Side-chain replacements in a minibinder for a DUF5301 protein

The target is the DUF5301 domain-containing protein from Eubacteriales.

Target sequence: MKKILSFLIAGIMACSAAGCSKKNANPISLPEESTIQSIDITVGEKTEKYSDSEWISQCISSMNNAQATAKESVQDIPQVDEYIKIDINTEGAKSTLFVYLEKNDYYIEQPYQGIYKTDSAFYQTITGNH

Starting binder sequence: QLQQLMAENERFFRAVRRRREAEGGDAPLTRAERRRARELKRRLEAELERAPATPEQEPRAYGQLRYFERLLQQ

Here is the predicted structure of the unmutated complex.
Amino acid sequence: MKKILSFLIAGIMACSAAGCSKKNANPISLPEESTIQSIDITVGEKTEKYSDSEWISQCISSMNNAQATAKESVQDIPQVDEYIKIDINTEGAKSTLFVYLEKNDYYIEQPYQGIYKTDSAFYQTITGNH
Amino acid sequence: QLQQLMAENERFFRAVRRRREAEGGDAPLTRAERRRARELKRRLEAELERAPATPEQEPRAYGQLRYFERLLQQ
């Protein structure tokens, strides 16, 4: 139960209070890039593991650049027919996000954090080798 | 247990979202929803104190706590 888990709850509450308008989601919350050991991409039943630091850096940068929407994530798993699962592995922890296409737009969903609009370039990056 | 609480919390969140969407998307929490959210949040906090989450569960459990905070600030 590290200092990260203490998480400065008071700080979070203050941010929530200050930013608690009916607007876009809070920023996507990804682990520090230097702490990431690998990223697993699951499409259907197949999982590909990426451990190359350059690939990971590009993936994280792309996700951080996704645009927050006003849509809320209120579930562990997106309620869509098809999604890609992203697992970001750090020492002793895992962060899970989902990517899907809905009505011709590409989204990243971070459960309980937000839904973020991305693009076909990111989608191609996580579904194929470049 | 933590998994059961988190599933119950997810059902609550979806119910609140559905009701708010039916009422225009910006409707505030009802008094009953606010009371239930406080109760569910306390139960999740108590369970996490009793039996800390595994590394796999931890981000989701704390994600739910952050979401409760956001709901209750409205």

All structures and effects on binding described here are computed by a model, not measured.

Trial 1. What happens when R14E and R20D turn two arginines in the starting binder's first helix into acidic residues?

Result: The model rates the variant less likely to bind. Neither it nor the starting design can be placed reliably on the target, so no contacts explain the drop. The starting design remains the parent sequence, the best design so far and the basis for the next trial.

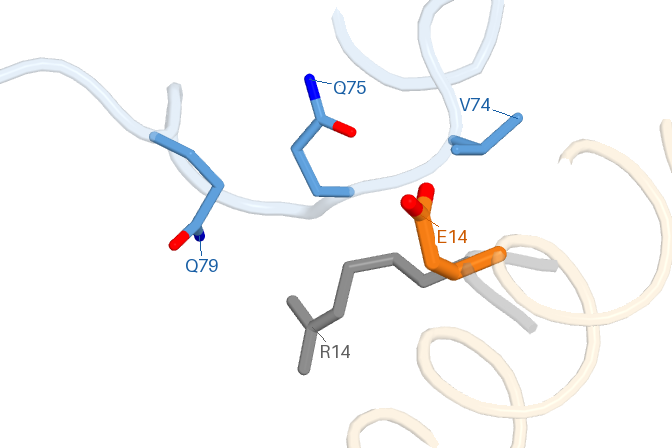
R14E is shown with target V74, Q75 and Q79, with the old side chain in gray, the new one in orange and target residues in blue. Throughout, dashed lines are the polar contacts of just the one model drawn; a bond that most other predictions lack is treated as absent in the text.

Trial 2. How does the binder fare with D26A in a loop and Y67R in its third helix?

Result: Binding is predicted to be less likely, and neither replacement is kept. The binder gives up a carboxylate and an aromatic ring, but its position on the target is still uncertain, leaving the cause open.

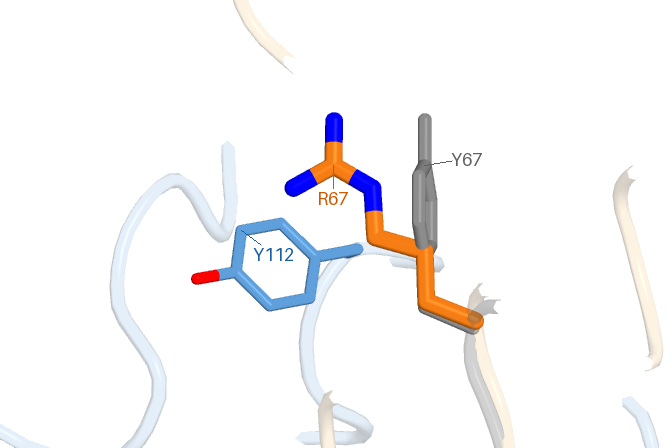
Y67R is shown with target Y112, with the old binder overlaid on the new pose.

Trial 3. What does E10R, a charge reversal in the binder's first helix, do?

Result: It makes the design more likely to bind, by the model. A well-defined complex now appears, in which binder R10 forms a salt bridge with target D76 and rests against both D76 and Y112. A positive side chain probably suits this acidic spot, where glutamate would be repelled. E10R enters the parent sequence.

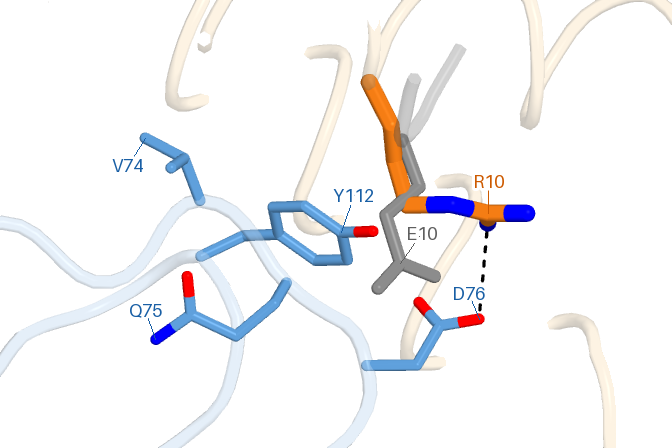
E10R is shown with target V74, Q75, D76 and Y112.

Trial 4. What follows from pairing R17V in the first helix with E58Q in the third?

Result: The model finds this design far more likely to bind, and both replacements are carried forward. Binder R17 only grazes target E72, V74 and Q75, whereas the compact valine settles against E72. Binder E58 has no consistent contact, and Q58 just brushes target G92.

Elsewhere, binder E56 gains a salt bridge with target K94, binder R60 a hydrogen bond to the backbone of target D76, and binder Y67 close contact with target Y112. The third helix seems better seated, though neither replacement can take the credit alone.

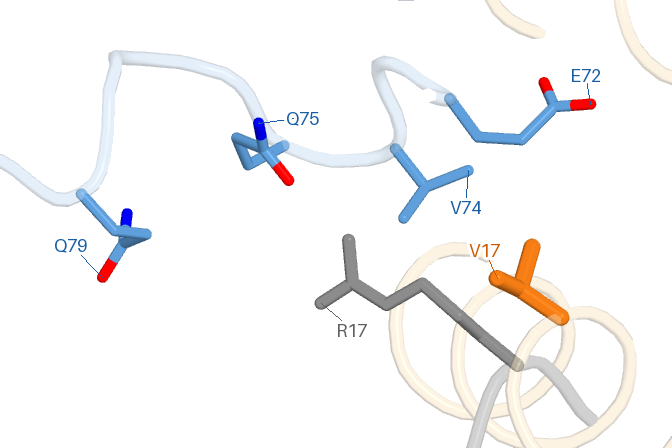
R17V is shown with target E72, V74, Q75 and Q79.

Trial 5. How do V17D in the first helix and R66K in the third affect the design?

Result: It is less likely to bind in the model, so both are dropped. Binder D17 still lies against target E72, which may be unfavorable because both are negative. Binder K66 skims target S29 and Q113, much as arginine skims Q113, while binder R70 loses its packing with target N26.

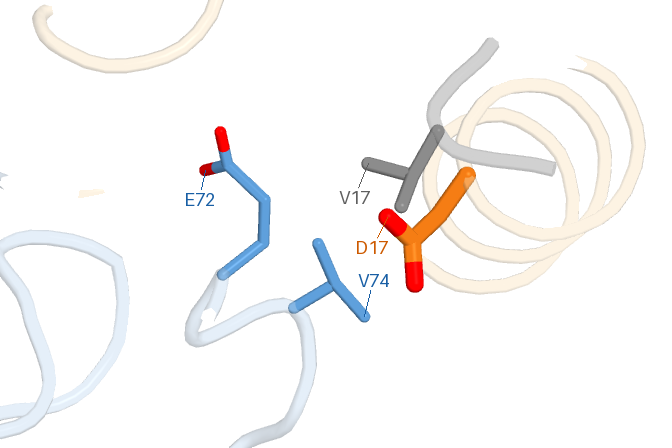
V17D is shown with target E72 and V74.

Trial 6. What if rings replace two arginines, through R10Y in the first helix and R60H in the third?

Result: Predicted binding becomes far less likely, and the parent sequence stands. Binder Y10 lacks the salt bridge to target D76 and makes only glancing contact with V74, Q75 and Q79. Binder H60 still meets target D76, but without the backbone hydrogen bond or the packing with Y112. The binder shifts, and its F13, E56 and R70 lose interactions with target Y112, K94 and N26, respectively. Removing two positive charges beside D76 plausibly contributes.

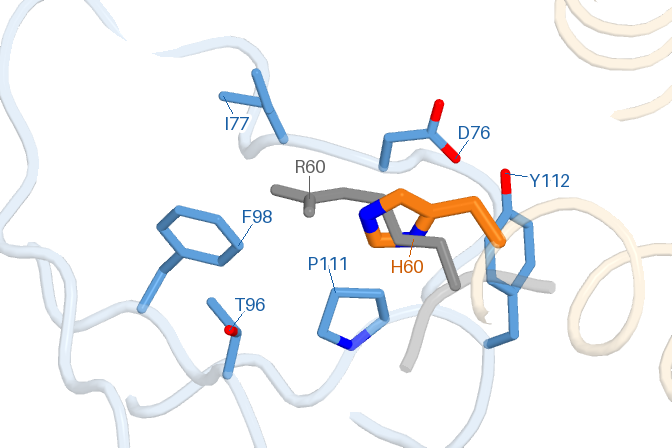
R60H is shown with target residues including D76, P111 and Y112.

Trial 7. What is the effect of G63I in the binder's third helix?

Result: By the model, the variant is far less likely to bind, and it is set aside. Binder G63 lightly touches target P111 and Y112, but with isoleucine no dependable arrangement is found. Glycine has no side chain, so it probably allows a close approach that a branched one obstructs.

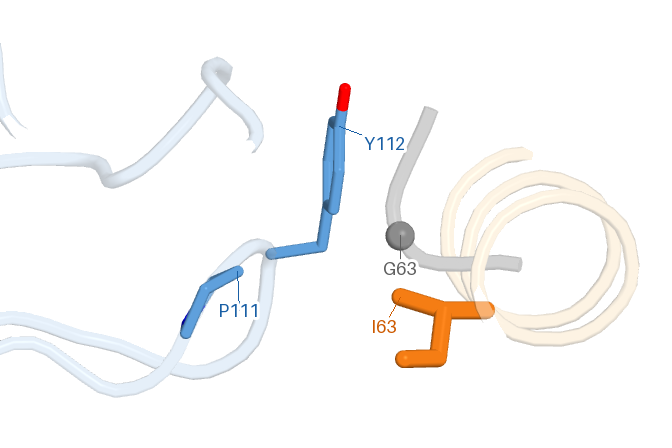
G63I is shown with target P111 and Y112.

Trial 8. How does G63K, a long, flexible side chain at the same position, compare with the parent sequence?

Result: The design is computed to be less likely to bind, so glycine stays. Binder K63 lies against target Y112, but the binder moves. Its R10 no longer packs with target D76 and Y112, and its E56 loses the salt bridge to target K94. Lysine may bend aside more readily than isoleucine while still taking up too much room.

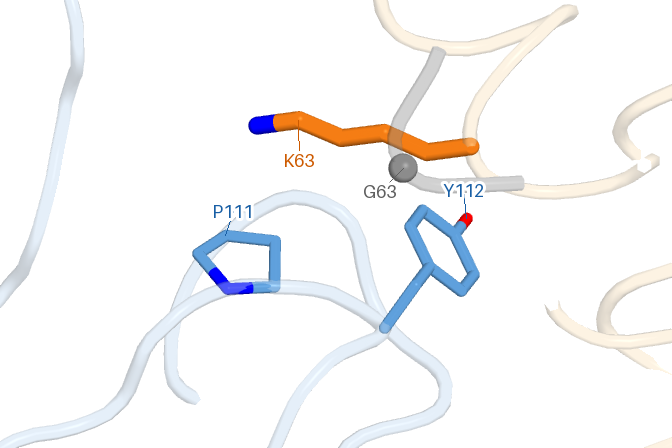
G63K is shown with target P111 and Y112.

Trial 9. What comes of V17R, which restores the starting arginine in the first helix, together with D26Q in the loop?

Result: The model judges binding less likely, and neither is retained. Binder R17 trades valine's packing with target E72 for a hydrogen bond to its backbone. Binder Q26 grazes target S21 as well as K23, which aspartate already brushes. As the binder repositions, its R10 and Y67 lose their packing with target Y112, and its E56 salt bridge to target K94 breaks. These losses appear to outweigh the new bond.

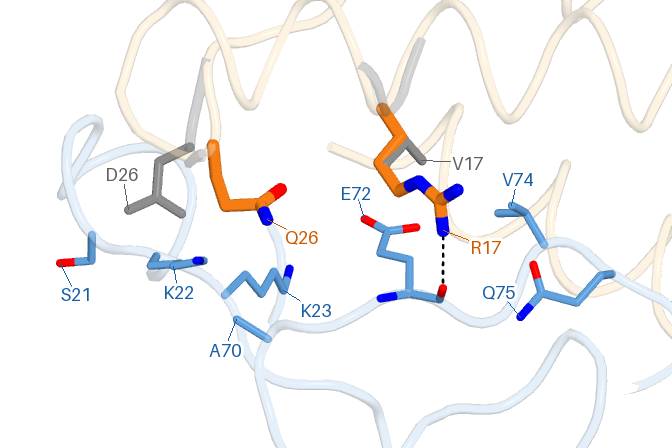
D26Q and V17R are shown with target residues including S21, K23 and E72, with the old binder overlaid on the new pose.

Trial 10. What does F13Y do by adding a hydroxyl to a ring in the first helix?

Result: The variant is less likely to bind, according to the model, and phenylalanine stays. Either ring sits against target V74 and Y112, and binder P59 even gains contact with target S95, so the contacts do not explain the decline. One possibility is that a polar hydroxyl is poorly accommodated on this hydrophobic patch.

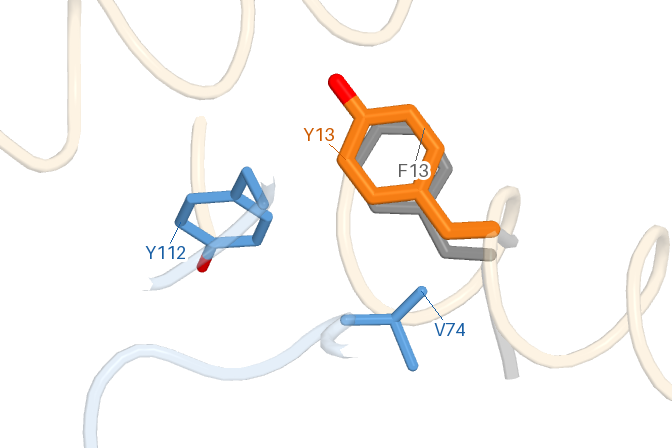
F13Y is shown with target V74 and Y112.

Trial 11. Where do D26E in the loop and R60T in the third helix leave the design?

Result: It is about as likely to bind as before, by the model, and the parent sequence is unchanged. Binder position 26 swaps a faint contact with target K23 for faint ones with C20 and S21. Binder T60, like arginine, hydrogen-bonds to target D76 and fits against D76 and Y112, although the binder shifts and its R10 loses packing with both. This suggests that position 60 can do without a positive charge.

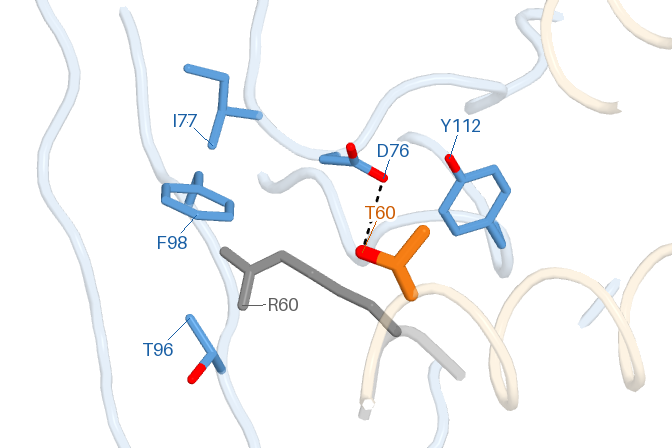
R60T is shown with target D76, I77, T96, F98 and Y112.

Trial 12. How does the binder respond to Y67N in its third helix?

Result: It becomes far less likely to bind in the model, so tyrosine is retained. Binder Y67 hydrogen-bonds to target E72 and nestles against E72, V74 and Y112. With asparagine, the binder has no reliable placement. A short amide probably cannot match the ring's broad surface or the hydroxyl's reach.

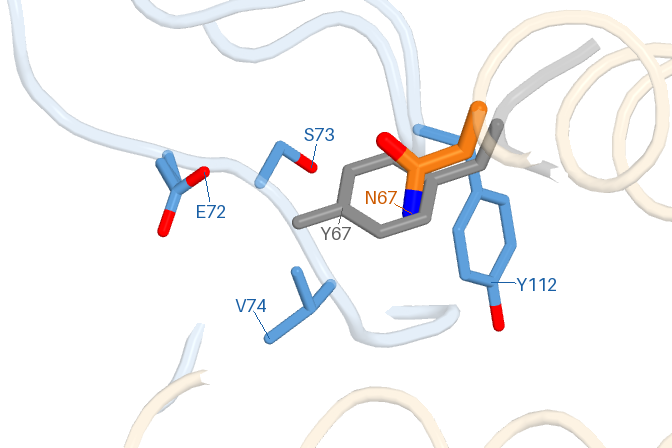
Y67N is shown with target E72, S73, V74 and Y112.

Trial 13. What happens when R60Y and R70Y put two tyrosines into the third helix?

Result: The model makes binding far more likely, and both join the parent sequence. Binder Y60 lies against target D76 and P111, giving up arginine's hydrogen bond to the D76 backbone and its packing with Y112. Binder Y70 hydrogen-bonds to target E72, whereas arginine rests on target N26 and bonds to Q113 and the Y112 backbone.

The binder shifts, bringing its D26 against target S21 and its P59 against target S95, while its R66 gains a hydrogen bond to the backbone of target P111. Binder R10 and Y67 lose packing with target D76 and E72, respectively, but keep their polar links to them. The gain may come from this new overall fit, and the two replacements' shares are unknown.

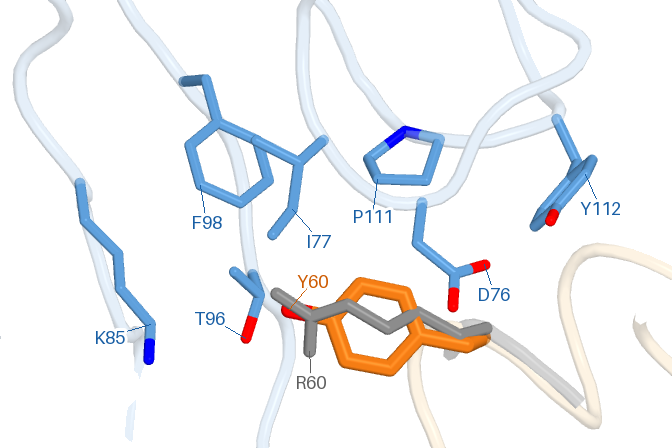
R60Y is shown with target residues including D76, F98, P111 and Y112.

Trial 14. What is the outcome of combining R10F in the first helix with Y67N in the third?

Result: The pair leaves the design far less likely to bind, by the model, and is discarded. No well-defined complex remains. Phenylalanine cannot reproduce binder R10's salt bridge to target D76, and asparagine removes the ring that meets target V74 and Y112. Given trial 12, Y67N could account for the drop by itself.

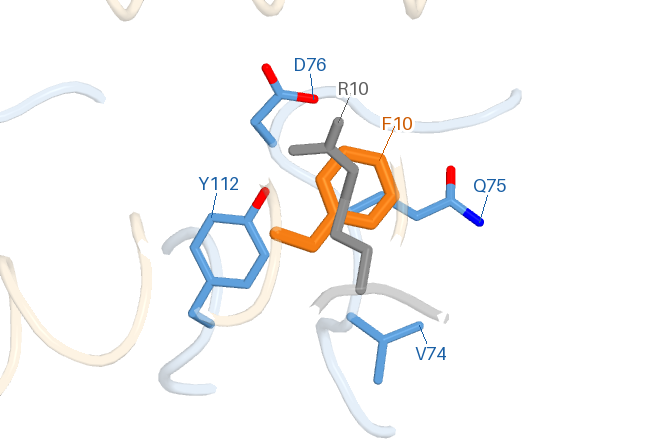
R10F is shown with target V74, Q75, D76 and Y112.

Trial 15. How do R10I in the first helix and G63S in the third fare together?

Result: Binding is far less likely in the prediction, and neither is adopted. Binder I10 keeps contact with target Y112 but has no salt bridge to D76. Binder S63 presses on target Y112, which glycine only grazes. The binder moves, its P59 losing packing with target S95 and T96, and its R66 losing the bond to the target's P111 backbone. Lost charge pairing and crowding may both contribute.

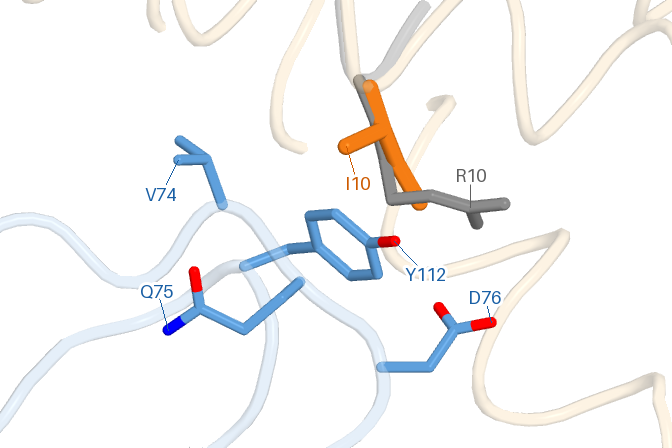
R10I is shown with target V74, Q75, D76 and Y112.

Trial 16. What do R10P and F13Y, both in the first helix, do to the design?

Result: The model considers it far less likely to bind, so the parent sequence holds. In the parent, binder R10 pairs with target D76 and binder F13 covers target V74 and Y112, but the variant cannot be placed with confidence. Proline removes the charge and may distort the helix, perhaps compounding the penalty seen for F13Y alone.

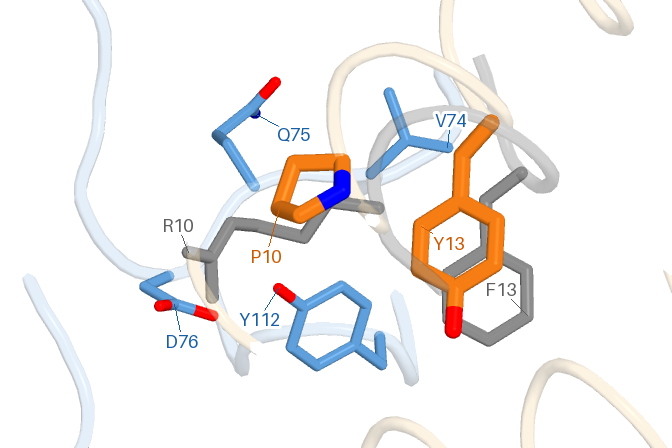
R10P and F13Y are shown with target V74, Q75, D76 and Y112.

Trial 17. What if the third helix carries Q64R and Y67I?

Result: This variant is predicted to be far less likely to bind and is not kept. Binder Q64 normally touches and hydrogen-bonds to target Y112, while binder Y67 bonds to target E72 and lies against V74 and Y112. After the replacements, the binder's position is uncertain. Isoleucine lacks both ring and hydroxyl, and arginine may be too long for glutamine's place, so either could be responsible.

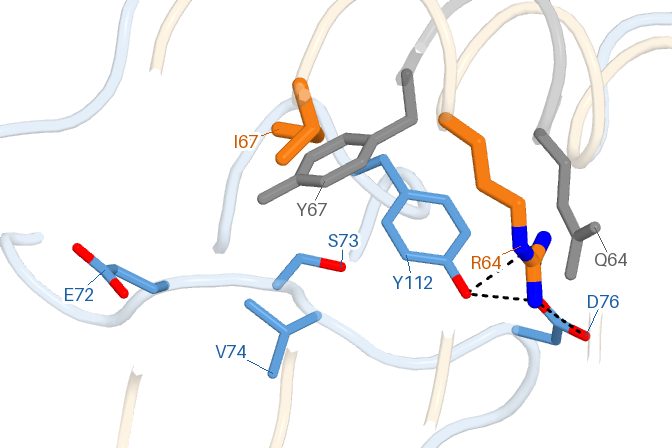
Y67I and Q64R are shown with target E72, S73, V74, D76 and Y112.

Trial 18. What follows from R10N in the first helix alongside R66K in the third?

Result: By the model, binding is far less likely, and both arginines stay. Binder N10 hydrogen-bonds to the backbone of target V74, in place of the salt bridge with D76 and packing with Y112. Binder K66 keeps a hydrogen bond to target Q113 and adds one to S29, but lacks arginine's bond to the P111 backbone. The new bonds seem to be poor substitutes, though the two effects cannot be separated.

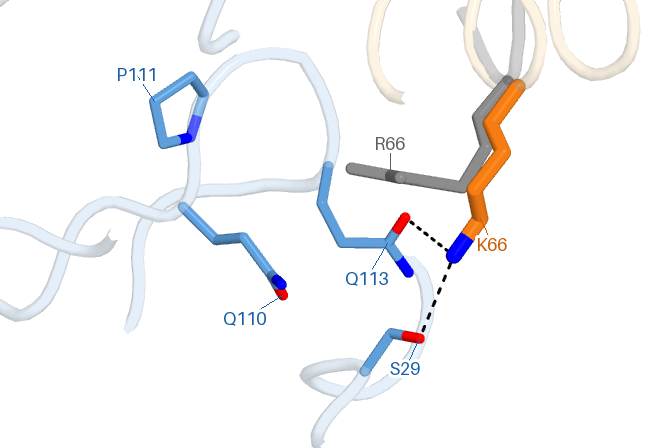
R66K is shown with target S29, Q110, P111 and Q113.

The best design overall carries E10R, R17V, E58Q, R60Y and R70Y, and the model finds it far more likely to bind than the starting design.

Final binder sequence: QLQQLMAENRRFFRAVVRRREAEGGDAPLTRAERRRARELKRRLEAELERAPATPEQQPYAYGQLRYFEYLLQQ

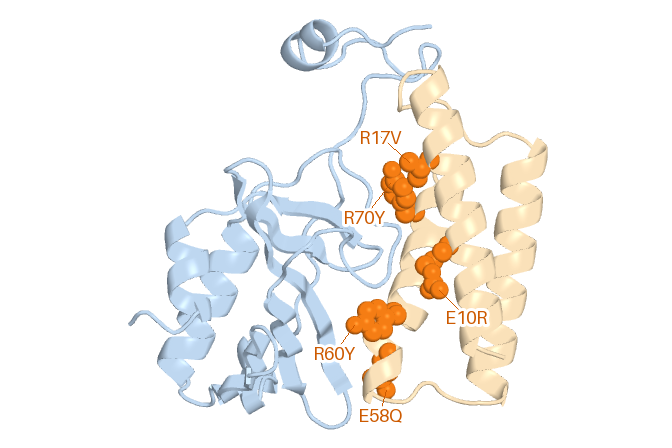
The whole final complex is shown with the target in pale blue, the binder in pale orange and side chains that differ from the start as orange spheres.

The predictions favor a binder whose first and third helices gather around target Y112 and the loop holding E72, V74 and D76. Single replacements give the clearest support for four binder positions: arginine at 10 to pair with target D76, phenylalanine at 13 to cover target V74 and Y112, tyrosine at 67 to share that patch and bond to target E72, and glycine at 63, apparently to leave room for target P111 and Y112.

Paired replacements favor binder V17 against target E72, which arrives with Q58, and tyrosines at binder 60 and 70, the first against target D76 and P111 and the second bonded to target E72. Completing the modelled interface, binder Q64 bonds to target Y112, binder R66 to target P111 and Q113, and binder E56 forms a salt bridge with target K94. Binder P59 rests on the target strand from K94 to T96, and binder D26 on target S21.

In the binder, the predictions argue against a bulky side chain at 63, a hydroxyl on the ring at 13, and losing the tyrosine at 67 or the positive charge at 10. With less certainty, since these are tested only in pairs, they also disfavor a charged residue at 17, arginine at 64 and lysine at 66.